# Side-chain choices in a minibinder for a ketosynthase chain length factor

The starting design is a 92-residue minibinder that sits with its four β-strands against a bacterial beta-ketoacyl synthase chain length factor. Every structure and outcome here is computed, and nothing comes from a binding measurement.

Target: MNEVFISKPVMWAPGLEDDPEKWEKWLKGKDSIEKSSSAPKLEYTDPLFRRRLSQISKMTVHVVHALLEKCSFDKDTKLVFVSFRGEIAREFSINKGIINEKMILPAGFSLSVFNTPVALATIAFGLTGGYSAVYPSKGDLSSALKTALAPVLCGEEKKIVLVYADELVPECYGVESTPLAFAAVVSSEEMPDSVKIGDFDSEKTPEGFLKRLLEAGKSDV

Starting binder: GRPFRRFLILALEPRRRAGGEIMANLKVIILDVDPEEVPEIEEIFDELRERYGLDADRVMIFRLDDKSYLTAEFQVSLKSLDEAIRFIRERL

Co-folded model of the target and the binder:
């Protein structure tokens, strides 16, 4: 099998949020993602749960919630989380503490684990299907997609929930970053409004892949 | 130049994995890195990965107070942890 069906994605990003009109403008190059630490409010979660969550964890929890609200997958569906940098802001804060104070703060250390955002989403919504996390080799999305979709492509799973997220990178790293999260159901079988995709080699960036999914979903023919 | 580098090595408590193998997270922070040193450091980490079957989750460089720092994170089996640490101490 070398083809999958991908549902219409749900997405969140600073400045655009959930607003369909802003995402349409973004697709046309007439609006941009805000490069800020803004995050979803998560009003549907327990206040103690959402307190102290990172931007990437809040965005991950949010897009998983939005996909669940569409009744797009069952709670025993496996999640596959793709991120280039994970909890990079929390990791940077820990590294500063080590450099400046030469000490480790144990509680913060535990929360810097790469899979924290997807783990928190499973806790928030009682998801029982398990999860895995994929780190893109060479920083290229296409390799991460092949790895993330392998359970569906090989027939081990009929469906997975694909989640991508990255947060704003601290300025001290001197690299461009765009905070963005999106999620979709990936299935071996066609779903309502799904898009068939069989070639992943051209997918270099998360933004490019999201644009492809959104453009394919807008086809009138 | 500098004949050797200042660095810190941290080993995080073991994590259980599917299949019962015990894994530890190994973090390396290299202080005051010259950009010209980065390719050599990456070669050392590539050799570490090949010898002990380790993955570097990411290698990042950041600047703080006019100094550059390089960080790397690896997942390593508990059986290989001491050897990986010794290799890093000898090569960096």
């Amino acid at each position: 099998m070398n083809e999958v069906f991908i549902s219409k994605p749900v997405m969140w990003a600073p400045g655009l949020e959930d607003d369909p009109e802003k995402w349409e403008k973004w697709l046309k190059g007439k609006d941009s993602i805000e490069k800020s630490s803004s995050a979803p409010k998560l009003e549907y979660t327990d206040p103690l749960f959402r307190r102290r969550l990172s931007q990437i964890s809040k965005m991950t929890v949010h897009v998983v919630h939005a996909l669940l609200e569409k009744c797009s997958f069952d709670k025993d569906t496996k999640l596959v989380f793709v991120s280039f940098r994970g909890e990079i802001a929390r990791e940077f804060s820990i590294n500063k503490g080590i450099i400046n104070e030469k000490m480790i703060l144990p509680a913060g250390f535990s929360l810097s684990v790469f899979n924290t955002p997807v783990a928190l989403a499973t806790i928030a919504f009682g998801l029982t299907g398990g999860y895995s996390a994929v780190y893109p080799s060479k920083g290229d999305l296409s390799s991460a997609l092949k790895t993330a979709l392998a359970p569906v492509l090989c027939g081990e799973e009929k469906k997975i929930v694909l989640v991508y997220a990255d947060e704003l990178v601290p300025e001290c790293y001197g690299v461009e970053s765009t905070p963005l999260a999106f999620a979709a159901v990936v299935s071996s079988e066609e779903m309502p409004d799904s898009v068939k995709i069989g070639d992943f080699d051209s997918e270099k960036t998360p933004e490019g892949f999201l644009k492809r999914l959104l453009e394919a979903g807008k086809s009138d023919v | 130049g500098r004949p050797f580098r200042r660095f810190l090595i941290l080993a995080l408590e073991p994590r259980r994995r599917a299949g019962g193998e015990i894994m530890a997270n190994l973090k390396v922070i290299i202080l005051d890195v010259d950009p010209e040193e980065v390719p050599e450091i990456e070669e050392i980490f590539d050799e570490l990965r090949e010898r002990y079957g380790l993955d570097a989750d990411r290698v990042m460089i950041f600047r703080l107070d006019d100094k550059s720092y390089l960080t790397a994170e690896f997942q390593v089996s508990l059986k290989s942890l001491d050897e990986a640490i010794r290799f890093i101490r000898e090569r960096l």

On strands 1 and 2, binder Leu10, Leu12 and Ile29 meet target Ile104, Phe109 and Ile98, respectively. Binder Lys27 and Arg58 both form salt bridges with target Glu91. On strand 3, binder Phe62 lies among target Phe92, Asn95, Ile99, Cys172 and Tyr173.

Each step makes one binder substitution in the template, meaning the best design so far.

## Strand 3 near target Tyr135

Step 1, Asp57→Phe, gives a far better predicted binder and becomes the template. Both side chains only graze target Tyr135, so direct contacts do not explain the gain. Elsewhere, binder Leu10, Leu12 and Asn25 pick up target Phe109, Ser110 and Val113, respectively, while binder Ile29 leaves target Ile98. Aspartate is costly to desolvate and a poor strand former, so replacing it may help the sheet settle.

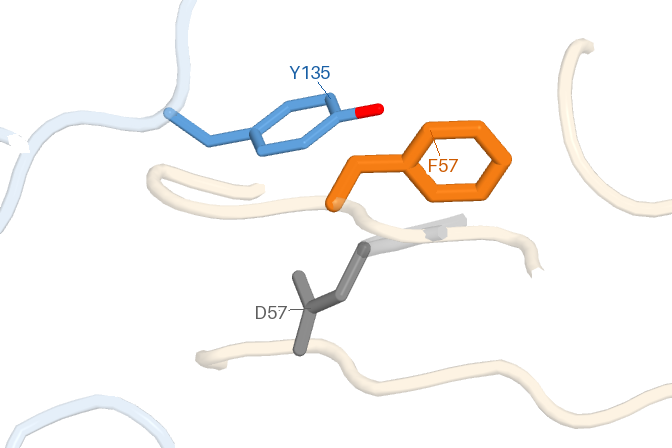
Asp57→Phe beside target Tyr135, with the old side chain in gray, the new one in orange and target residues in blue. These views use one predicted model apiece and draw its polar contacts as dashes; the text goes by what most predictions agree on, which may be fewer bonds.

Step 2 is Arg58→Gly, which is expected to be a much weaker binder. Arginine lies against target Arg85 and Tyr135 and pairs its charge with target Glu91. Glycine keeps only a faint contact with that tyrosine, and binder Asn25 and Lys27 lose hydrogen bonds to target Asn115 and Ser112. The missing salt bridge, lost packing and a more flexible strand could all contribute. Arginine stays.

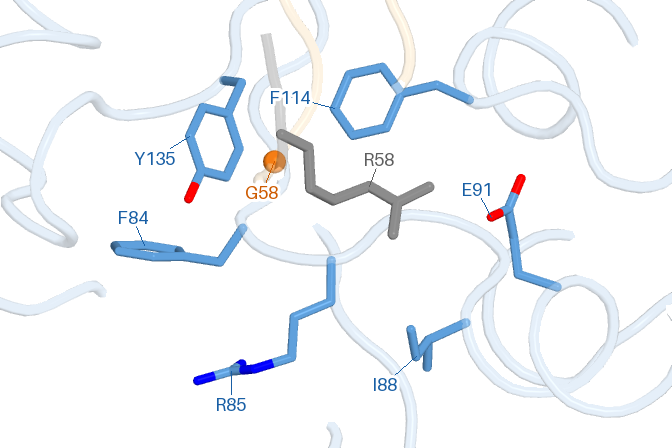
Arg58→Gly with target Phe84, Arg85, Ile88, Glu91, Phe114 and Tyr135.

With Val59→Phe in step 3, predicted binding is about the same. Neither residue makes a lasting target contact, so the larger ring apparently has nothing to offer here, and valine is kept.

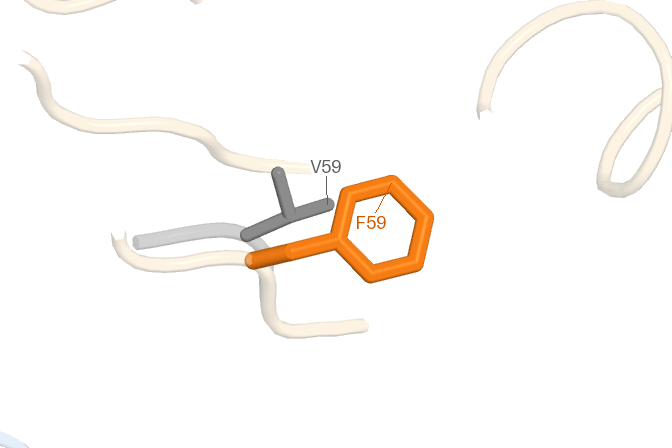
Val59→Phe, with no target residue near enough to draw.

## Strand 4 and the loop before it

Step 4, Tyr69→His, is neither a better nor a poorer predicted binder. Either ring rests on target Ile99. Binder Leu31 and Leu64 also reach that isoleucine, and binder Asp55 gains a backbone hydrogen bond with target Tyr135, but these additions bring no clear benefit. The template keeps tyrosine.

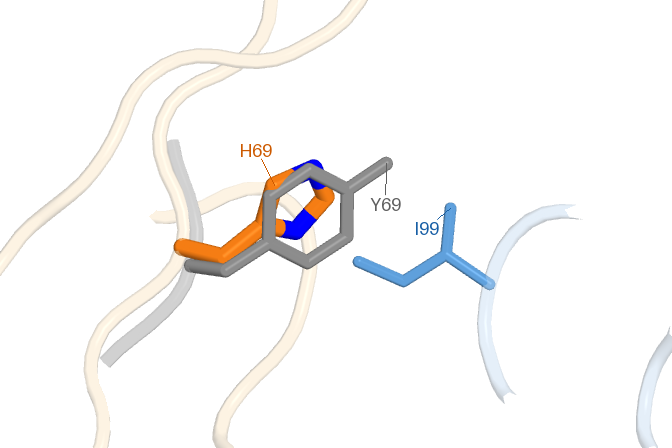
Tyr69→His next to target Ile99.

Asp65→Asn, step 5, leaves expected binding essentially unchanged and is not adopted. The loop aspartate has no stable partner on the target, whereas asparagine hydrogen-bonds to target Asn100. Such a bond may do little more than replace one to water.

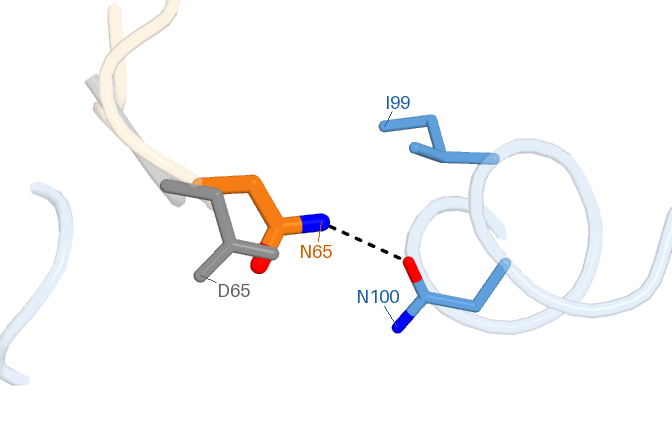
Asp65→Asn with target Ile99 and Asn100.

## Aromatic residues along strand 3

In step 6, Phe57→Tyr gives a comparable predicted binder. Tyrosine sits more closely against target Tyr135 and hydrogen-bonds to it through the binder backbone. Closer contact with that ring does not seem to be what limits binding, and phenylalanine remains.

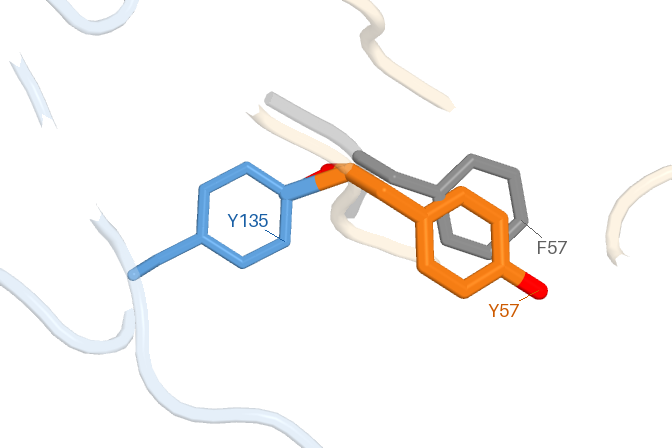
Phe57→Tyr beside target Tyr135.

Step 7, Phe62→Leu, produces a far poorer predicted binder and is dropped. Leucine still reaches target Phe92, Cys172 and Tyr173 but loses target Asn95 and Ile99. Gains by binder Lys27 and Leu64 do not compensate. The site probably needs a broad ring to span its walls, which a smaller hydrophobic group cannot do.

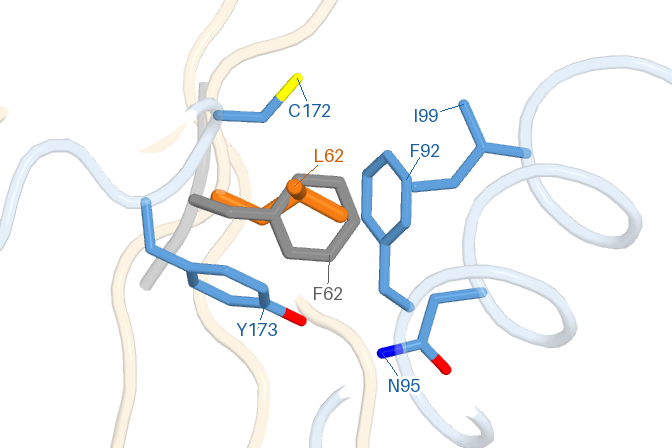
Phe62→Leu among target Phe92, Asn95, Ile99, Cys172 and Tyr173.

## Strand 1 and the following loop

Leu8→Ala in step 8 makes little difference to predicted binding. Leucine leans on target Ile98, which alanine hardly reaches. Binder Ile29 now contacts that isoleucine and may cover the loss. The template is unchanged.

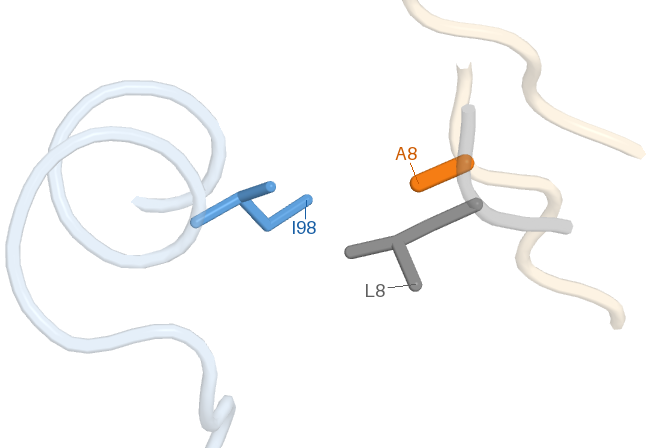
Leu8→Ala next to target Ile98.

Step 9, Leu8→Gln, is expected to bind about as well as the template. Glutamine preserves the contact with target Ile98, and binder Ile29 again joins in. The position appears to tolerate both small and polar side chains, though neither displaces leucine.

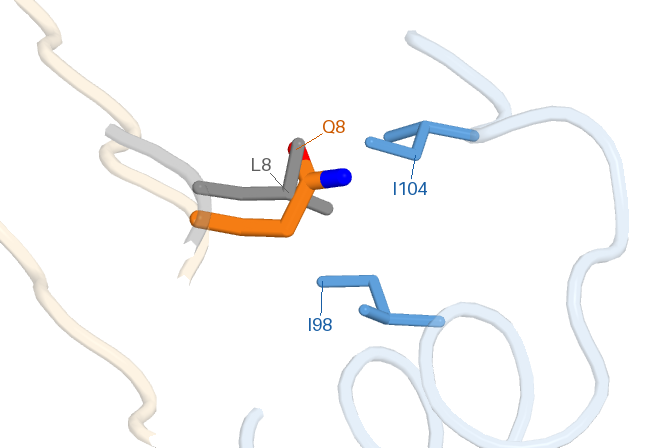
Leu8→Gln with target Ile98 and Ile104.

For step 10, Ala18→Ile, predicted binding holds level. Alanine skims target Thr128, Gly129 and Gly130, while isoleucine has no persistent contact. The extra hydrophobic bulk seems to find no pocket and is not kept.

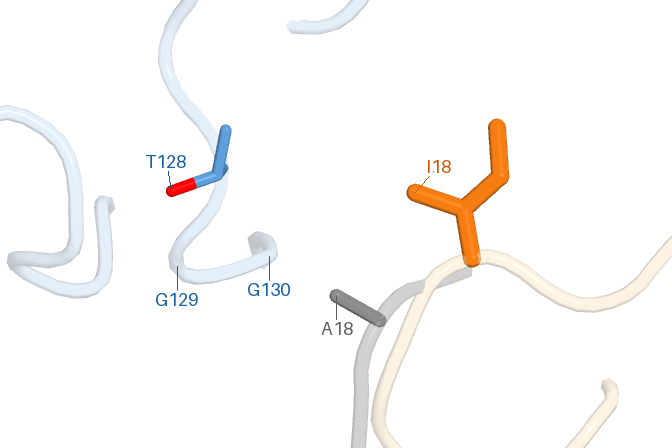
Ala18→Ile near target Thr128, Gly129 and Gly130.

## The length of strand 3

Step 11 makes Leu64→Val, an equivalent predicted binder. Light contacts with target Lys96, Ile99 and Cys172 give way to packing against target Phe92, and binder Asp55 gains a backbone hydrogen bond to target Tyr135. This looks like an even trade, and leucine stays.

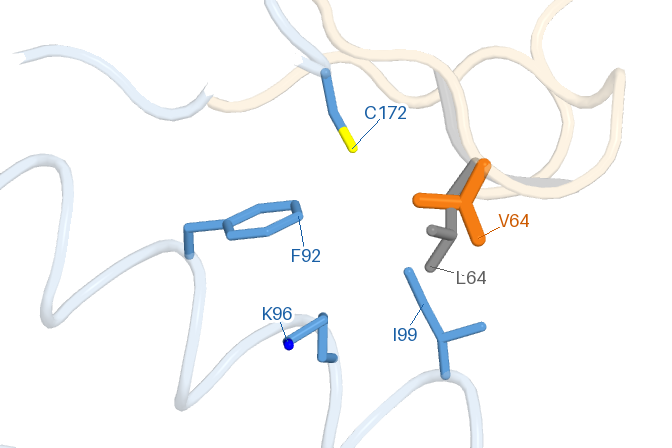
Leu64→Val with target Phe92, Lys96, Ile99 and Cys172.

Phe57→Leu, step 12, is expected to be a stronger binder and becomes the template. Phenylalanine brushes only target Tyr135, while leucine also lightly meets target Phe114 and Pro136. Farther off, binder Ala18 reaches target Tyr131, binder Asp46 forms a salt bridge with target Lys138, and binder Arg49 hydrogen-bonds to the backbone of target Tyr135. Binder Asn25 loses its bond to target Asn115. A smaller uncharged residue may let the binder's first helix approach the target.

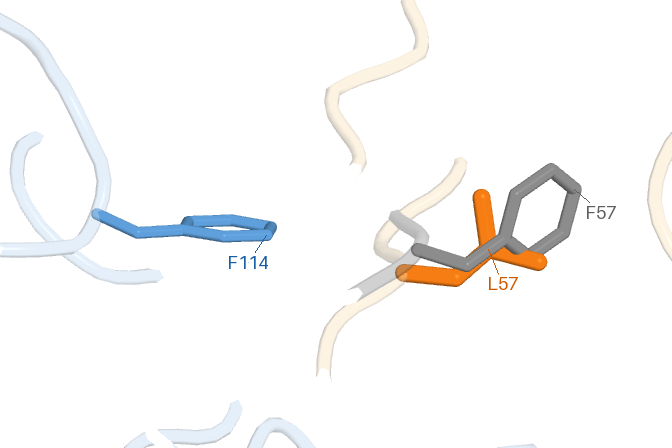
Phe57→Leu beside target Phe114.

Step 13 tries Val59→Phe on this template and yields a poorer predicted binder, so valine stays. The ring gains only a glancing contact with target Tyr135. Binder Lys27 rearranges its contacts and binder Leu57 moves onto target Phe114, but binder Leu10 and Ala18 lose target Ile104 and Tyr131. Bulk that is harmless in step 3 may disturb the new seating.

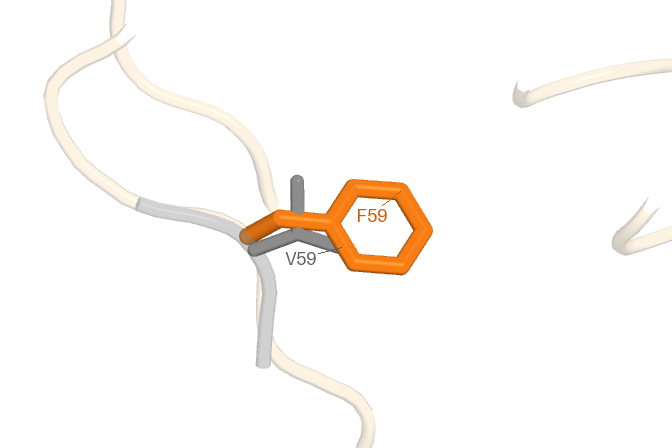
Val59→Phe, with no target residue within drawing range.

In step 14, Ala56→Leu is expected to be a much weaker binder and is discarded. Alanine fits against target Phe114 and Tyr135, whereas leucine scarcely meets the tyrosine. Binder Ala18 loses target Tyr131, and the salt bridge from binder Asp46 to target Lys138 breaks. A larger residue making less contact suggests that it does not fit and shifts the binder.

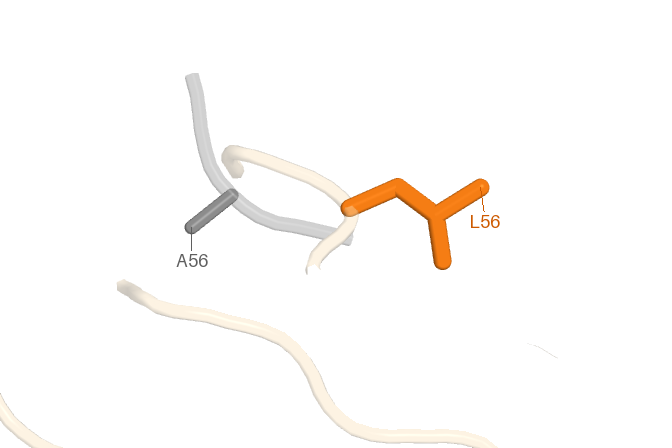
Ala56→Leu, with the old binder overlaid on the new pose and no target residue close enough to draw.

## Around target Ile99 and Cys172

Step 15 returns to Asp65→Asn, with no appreciable change in predicted binding. The hydrogen bond to target Asn100 reappears, while binder Arg49 loses its bond to target Tyr135. Aspartate is retained.

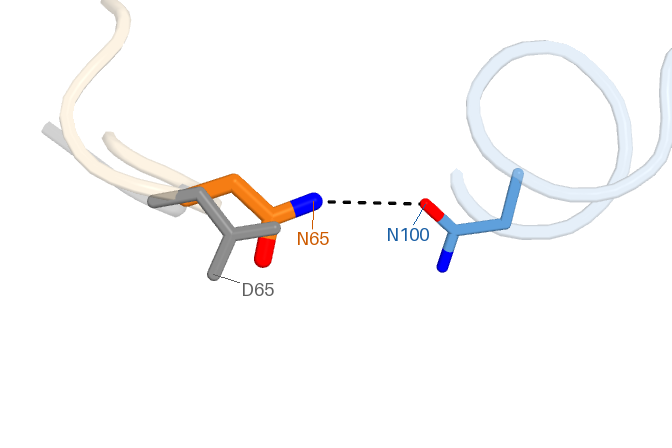
Asp65→Asn beside target Asn100.

Ile29→Leu in step 16 gives a similar predicted binder and is not carried forward. Isoleucine touches target Asn95 and Ile99, and leucine keeps only the former. Binder Ala18, Arg49 and Arg58 also lose contacts with target Tyr131, Tyr135 and Phe114, respectively, which suggests that those particular contacts are dispensable.

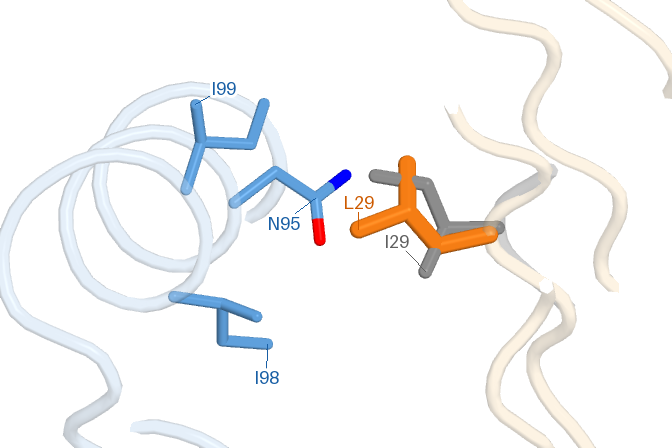
Ile29→Leu with target Asn95, Ile98 and Ile99.

Step 17, Arg63→Trp, is a poorer predicted binder, so arginine stays. The backbone hydrogen bond with target Cys172 survives, and the indole adds packing against target Tyr173. However, binder Ala18, Asp46 and Ala56 lose target Tyr131, Lys138 and Tyr135. The local gain may come at the expense of the wider fit.

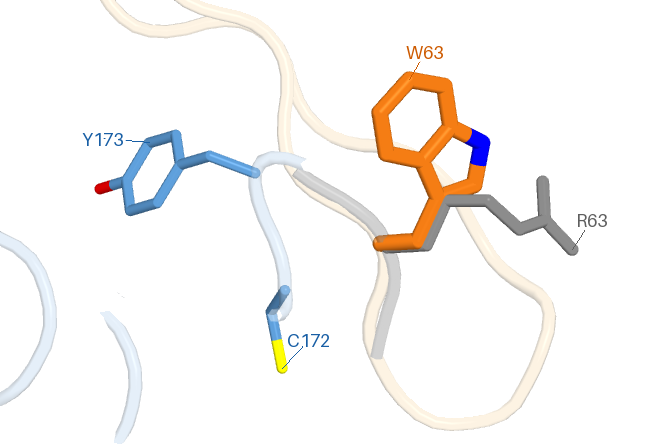
Arg63→Trp with target Cys172 and Tyr173.

With Tyr69→His in step 18, the design is expected to be a weaker binder, and tyrosine is kept. Both rings contact target Ile99. Binder Leu31 and Leu64 gain target Ile99 and Lys96, while binder Arg49 loses its bond to target Tyr135. That bond also disappears harmlessly in steps 15 and 16, so the contacts do not explain the decline.

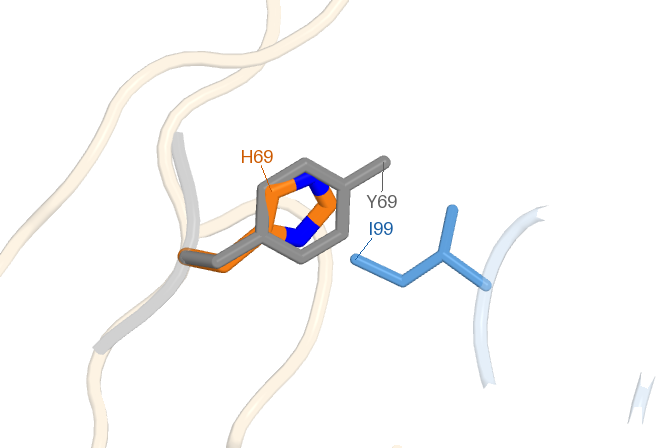
Tyr69→His beside target Ile99.

## What this target wants from a binder

The best design comes from step 12. It differs from the start only by Asp57→Leu, yet is a far better predicted binder with a confidently modelled interface.

Final binder: GRPFRRFLILALEPRRRAGGEIMANLKVIILDVDPEEVPEIEEIFDELRERYGLDALRVMIFRLDDKSYLTAEFQVSLKSLDEAIRFIRERL

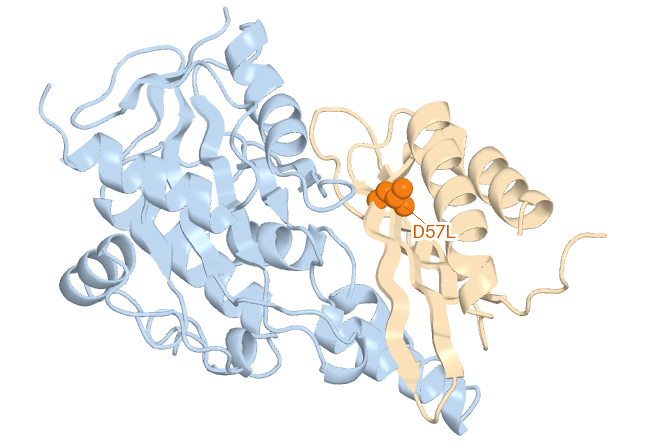
The whole final complex, with the target in pale blue, the binder in pale orange and the substituted binder Leu57 side chain as orange spheres.

The predictions favor an interface built around binder strand 3. They prefer a small Ala56 against target Phe114 and Tyr135, an uncharged residue at 57 (leucine is the best tried), a long, positive Arg58 reaching target Glu91, and an aromatic Phe62 spanning from target Ile99 to Tyr173.

In the model, binder Leu10 and Leu12 add hydrophobic cover for target Phe109, and binder Lys27 also pairs with target Glu91, although no step tests them. Binder positions 8, 18, 29, 64 and 65 accept the substitutions tried without benefit.

The predictions argue against aspartate at binder position 57, enlarging Ala56, shrinking Arg58 or Phe62, and tryptophan at 63. With Leu57 in place, they also favor keeping binder Val59 and Tyr69, so a substitution that looks neutral on one template needs checking again on the next.